# Redesigning a minibinder against AF_1993

The target was AF_1993, an uncharacterized protein from Archaeoglobus fulgidus.

Target sequence: NYYYEANYDKELVAYDEGVFNDRVHFTSELLGPGTYRIIAGGTGIVEDIEIIDRSGNVVAKHEDTTNLLYGSSNSFVVRVNYAPPNPGEEYEATIEIYRYVEK

Starting binder: SKVRITIKIEADSPEEAKKLLEEILKFALELARKLGYTVRYRIKIEDGTIEIEIFVEAEDPEVAREFAKKIEQLAREIADQMGVKVEITIEVE

A model of the two together, with the target as the first chain:
């Protein structure tokens, strides 16, 4: 959303990419409290974006978006699960995570 | 116990919707900090409409419900003051 982003600065806090032919996931480092934009991309299928708490429990699972605006008052880990678009097909997977800070 | 508070904000301008969102989130985060609770949230932004889902986990389900009710009361009060329409749903798991 352009309006929201015009009022906050963004800081890239995680980025990864790769080429795969099987199911894979990307897992972030532990992120501190705050509001984040999580963008999962590439040419494969993004199955879900999972939020994992400090104890390792999955506390949220988002299957309805690849561009998630999410936050927490505590630390958490992001895990994104990818699958090939067709069995055995080579695909690109990317993840970008930004933290929003007040201007 | 887990409580989910869903607040759909329908305003005439995106600025009004965002202002209400920020007031609600500020209050929820401050209340959670004072009580020692973790609050998680997801924000969906469309033209003229903002939806926030707030997730609270507390050991005592009565405390979780009271937390949710305080957020609801604040959201409705500010929405009335601003002349902004809100729809609020509280779910307990």
């Amino acid at each position: 959303n352009y309006y929201y982003e015009a009022n906050y600065d963004k800081e890239l806090v995680a980025y990864d990419e790769g080429v795969f032919n099987d199911r894979v996931h990307f897992t972030s480092e532990l992120l501190g409290p705050g509001t984040y934009r999580i963008i999962a991309g590439g040419t494969g299928i993004v199955e879900d974006i999972e939020i994992i708490d400090r104890s390792g429990n999955v506390v949220a699972k988002h299957e309805d978006t690849t561009n998630l605006l999410y936050g927490s008052s505590n630390s958490f880990v992001v895990r994104v699960n990818y699958a090939p678009p067709n069995p055995g097909e080579e695909y690109e997977a990317t993840i970008e995570i930004y933290r929003y800070v007040e201007k | 116990s887990k409580v989910r508070i869903t607040i759909k904000i329908e305003a005439d301008s995106p600025e009004e919707a965002k202002k209400l969102l920020e007031e609600i989130l500020k209050f929820a985060l401050e209340l959670a900090r004072k009580l020692g609770y973790t609050v998680r949230y997801r924000i969906k932004i469309e033209d003229g409409t903002i939806e926030i889902e707030i997730f609270v986990e507390a050991e005592d389900p009565e405390v979780a419900r009271e937390f949710a009710k305080k957020i609801e009361q604040l959201a409705r009060e500010i929405a009335d003051q601003m002349g902004v329409k809100v729809e609020i749903t509280i779910e307990v798991e």

Nothing here was measured: both the structures and the effects on binding are computed predictions.

## 1. Y37H/Y41H

Predicted binding after Y37H/Y41H was far worse than that of the starting binder, which remained the working design. In the binder's second strand, Y41 had paired backbones with target G71, hydrogen-bonded to T35 and rested against T35, G71 and S72. Binder loop residue Y37 had only grazed target S73.

The variant could not be placed reliably on the target. Losing the well-connected Y41 is the likelier cause, though neither substitution was tested alone.

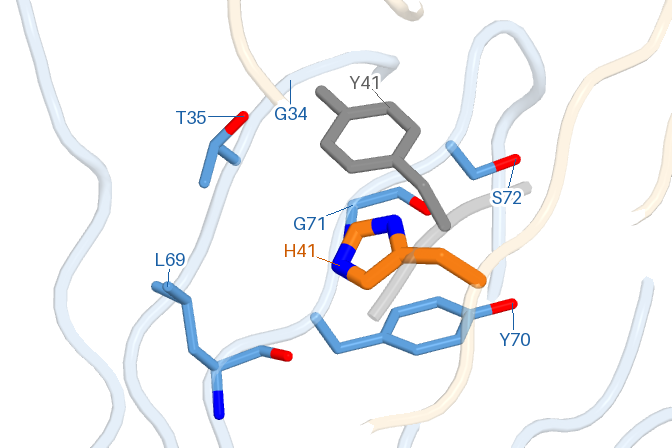
Y41H near target G34, T35 and L69 to S72, with the old side chain gray, the new one orange and target residues blue. Only one of the repeated predictions is pictured each time, with dashes for its possible hydrogen bonds; only those that persist from model to model count as bonds in the text.

## 2. Y37I/D47N/T49K

Y37I/D47N/T49K is worth a look because it hardly moved predicted binding. Binder I37 brushed target S73 as the tyrosine had, while loop position 47 and third-strand position 49 made no lasting target contact in either form. These peripheral sites seemed tolerant, and the working design stayed unchanged.

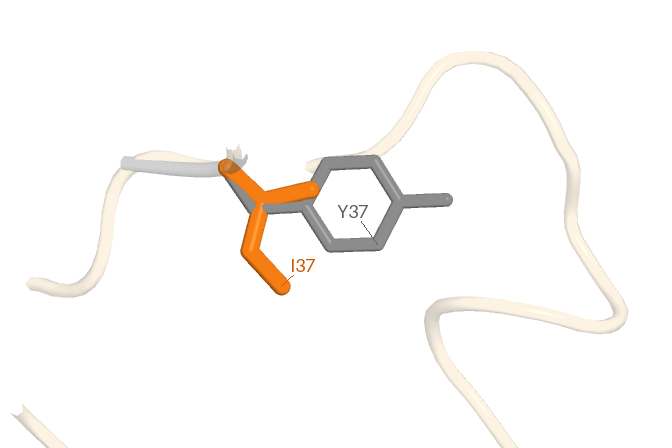
Y37I, with no target residue near enough to be drawn.

## 3. Y37I/T38Y

The Y37I/T38Y form was predicted to perform worse than the working design and was dropped. Binder T38, in the second strand, had both touched and hydrogen-bonded to target N74. Tyrosine kept the touch but lost the bond, while binder I37 still skimmed target S73. Both threonine and tyrosine carry a hydroxyl, but the shorter threonine probably holds it at a more suitable distance.

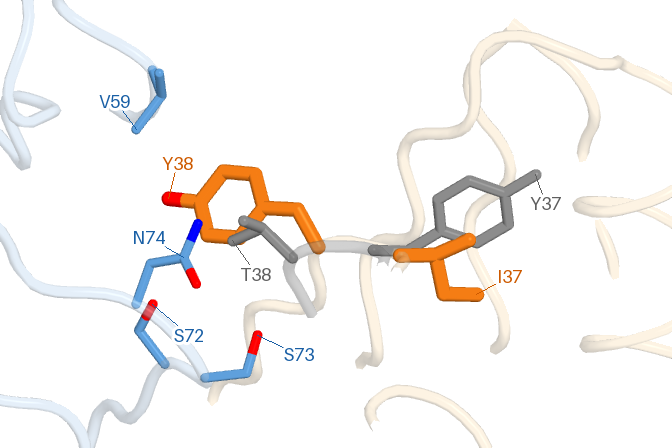
T38Y and Y37I beside target V59, S72, S73 and N74.

## 4. K18L

Modelled binding after K18L was better, and this variant became the working design. In the binder's first helix, K18 had lain against target Y3, Y4, N7 and Y8. Leucine reached only Y4 and N7, so the gain did not come from touching more residues. A compact, uncharged side chain may suit this tyrosine-rich patch better than lysine, whose charge is costly to shield from water.

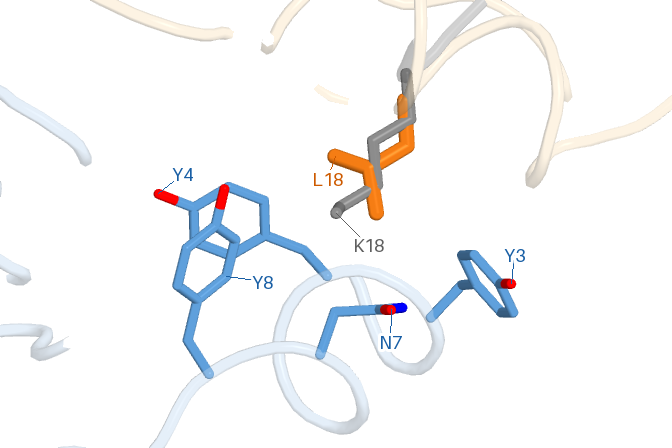
K18L among target Y3, Y4, N7 and Y8.

## 5. L18K/Y37I/E57I

L18K/Y37I/E57I impaired predicted binding and was not kept. The restored lysine at binder position 18 met target N7 but lacked leucine's contact with Y4. Binder I37 remained marginal, and third-strand position 57 had no stable target contact before or after. That makes the loss of leucine a plausible cause.

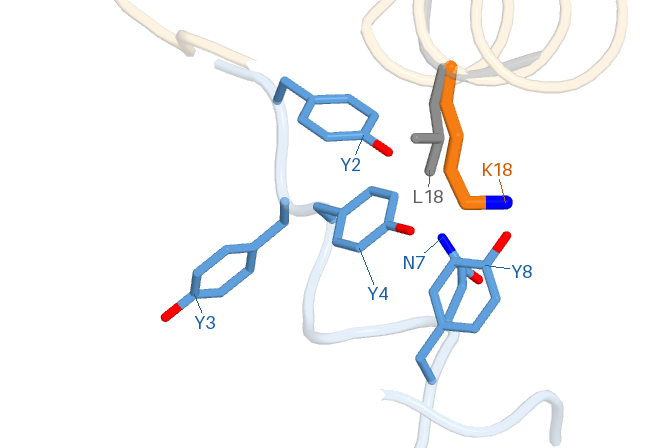
L18K with target Y2, Y3, Y4, N7 and Y8.

## 6. L18K/Y37I/E53R

Against the target, the L18K/Y37I/E53R form performed worse in the prediction than the working design, which stood. Binder K18 reached target N7 and Y8 but again missed Y4. Reversing the charge at binder position 53, in the third strand, created no persistent contact, and I37 stayed at the fringe.

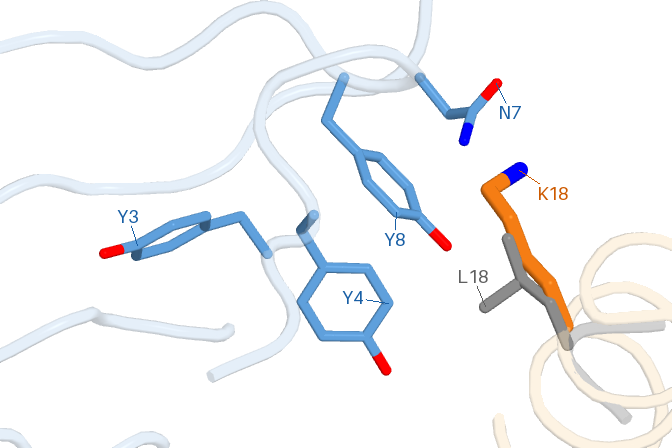
L18K beside target Y3, Y4, N7 and Y8.

## 7. L18K/Y37I/F55W

Computed binding after L18K/Y37I/F55W was slightly worse than that of the working design, so the variant was set aside. Binder K18 touched target Y3, N7 and Y8, but not Y4. The larger W55, in the binder's third strand, just reached target H62 and Y70, and binder V39 gained a backbone hydrogen bond to target S72. These additions may have partly offset the loss of leucine.

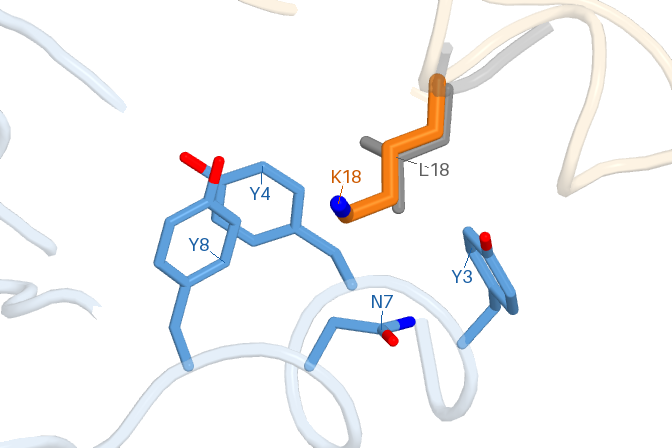
L18K and the nearby target residues Y3, Y4, N7 and Y8.

## 8. R4E/L18K/Y37I

R4E/L18K/Y37I deserves a look because it left predicted binding about the same. Binder K18 contacted only target N7, and position 4, in the binder's first strand, had no regular target partner with either charge.

Binder I43, however, now leaned on target Y4. This may have compensated for the missing leucine, although the contacts do not show how R4E might contribute. The working design still carried only K18L.

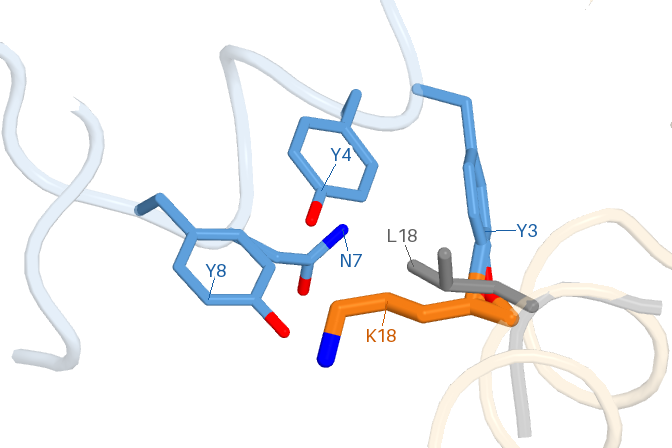
L18K shown with target Y3, Y4, N7 and Y8.

## 9. L18F/K26R/I50F

The L18F/K26R/I50F form was predicted to perform slightly better and became the working design. Binder F18 kept target Y4 and N7 and added Y3. In the binder's third strand, F50 also reached target Y3, which isoleucine had not engaged. Binder I43 picked up target Y4, and binder I45 picked up target Y3.

Broad aromatic rings plausibly fit well against these tyrosines. Position 26, in the binder's first helix, made no sustained target contact either way, but the three substitutions' effects cannot be separated.

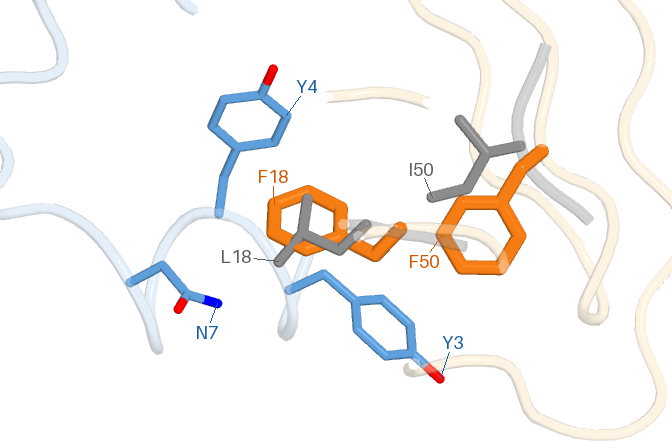
L18F and I50F with target Y3, Y4 and N7.

## 10. F18K/Y37I/F50I

Predicted binding after F18K/Y37I/F50I was worse than that of the working design, so both phenylalanines stayed. Binder K18 traded target Y4 for Y8, and binder I50 let go of target Y3.

The losses extended further: binder E22 no longer rested on target Y8, binder I43 left target Y4, and binder Y41 lost a hydrogen bond to the backbone of target G34. Together, the two rings may help seat their neighbours.

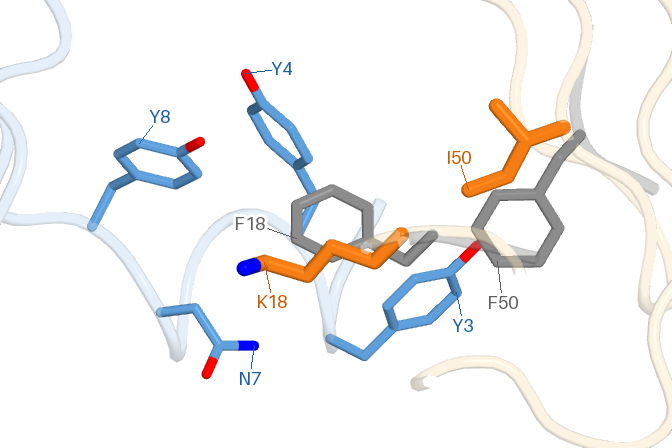
F18K and F50I near target Y3, Y4, N7 and Y8.

## 11. V39I/T49R

V39I/T49R made little difference to modelled binding and was not carried forward. In the binder's second strand, I39 preserved valine's backbone bonding with target S73 and added a backbone hydrogen bond to S72. Binder R49 found no consistent partner.

Binder K2 and R40 gained hydrogen bonds to the backbone of target V59, and R40 also bonded to target Y70. The contacts do not explain why these extra bonds brought no clear benefit.

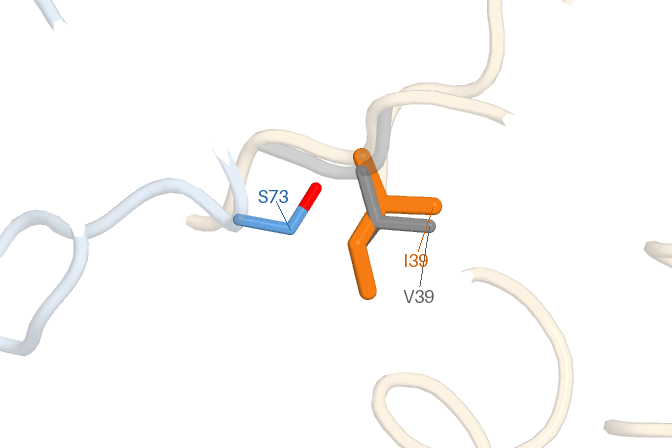
V39I next to target S73.

## 12. Y37I/V39I/R65E/I71L

Against the target, the Y37I/V39I/R65E/I71L form was computed to perform slightly better, and it became the working design. Binder I39 again added a backbone hydrogen bond to target S72, and binder I37 only brushed target S73. Positions 65 and 71, in the binder's second helix, had no lasting target contacts before or after. Since the same S72 bond had appeared in variant 11 without a gain, the source of this small improvement is unclear.

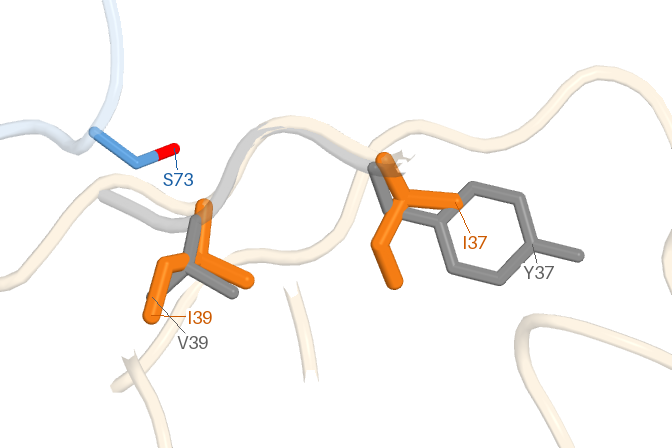
V39I and Y37I beside target S73.

## 13. I43K

Predicted binding after I43K was far worse than that of the working design, and isoleucine was retained. Binder I43, in the second strand, had paired backbones with target L69 and nestled against Y4 and L69. With lysine, no dependable binding arrangement emerged. This lone substitution probably put a charge where a hydrophobic side chain linked the strand pairing to the tyrosine patch.

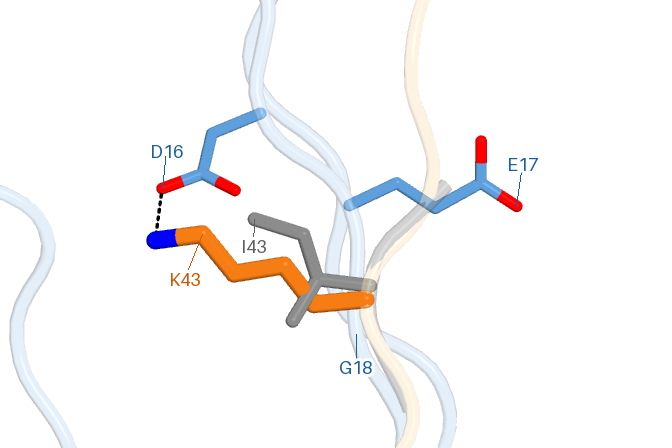
I43K, with the old binder laid onto the new pose and target D16, E17 and G18 drawn.

## 14. Y41I/R42N

Y41I/R42N is instructive because it severely impaired predicted binding. In the binder's second strand, Y41 had hydrogen-bonded to target G34 and T35 and lain across T35, G71 and S72. Binder R42 had formed a salt bridge with target D64 and rested along H62 and L68.

The variant had no trustworthy placement and was discarded. Isoleucine lacks tyrosine's ring and hydroxyl, and asparagine lacks arginine's reach and charge, so either substitution could be responsible.

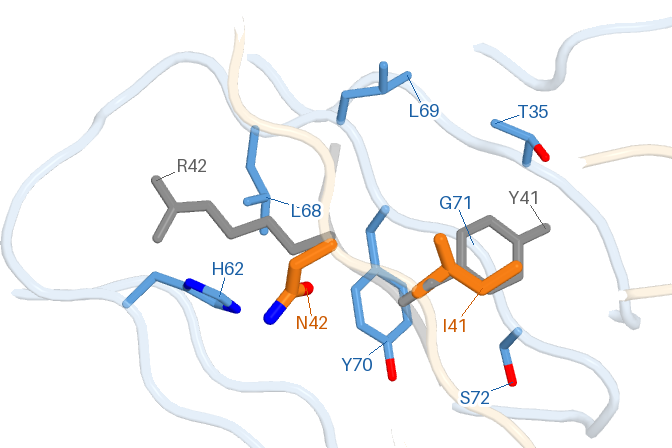
Y41I and R42N with target T35, H62 and L68 to S72.

## What the predictions favor

The best design was variant 12, carrying K18F/K26R/Y37I/V39I/I50F/R65E/I71L relative to the start. It was predicted to bind far better than the starting binder, with a confidently modelled interface.

Final binder: SKVRITIKIEADSPEEAFKLLEEILRFALELARKLGITIRYRIKIEDGTFEIEIFVEAEDPEVAEEFAKKLEQLAREIADQMGVKVEITIEVE

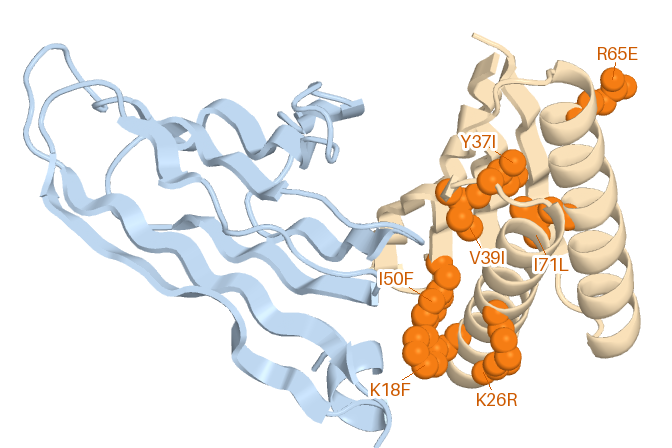
The final complex, with the target pale blue, the binder pale orange and side chains that differ from the start as orange spheres.

The predictions favor a binder strand whose backbone at positions 39, 41 and 43 pairs with target S73, G71 and L69. Along it, they favor a short hydrogen-bonding threonine at 38 for target N74, valine or isoleucine at 39, tyrosine at 41 for target G34 and T35, and hydrophobic isoleucine at 43 for target Y4 and L69. Binder R42 complements target D64, though it was never changed alone.

Facing target Y3 and Y4, they favor nonpolar bulk: leucine at binder position 18 or, slightly better, phenylalanines at 18 and 50, which were introduced alongside K26R. Binder positions 37, 47 and 49 appear tolerant.

The predictions argue most strongly against lysine at binder position 43 and against the combinations that replaced Y41. Tyrosine at 38 also looks unfavorable, as did lysine at 18 in most of the variants that restored it.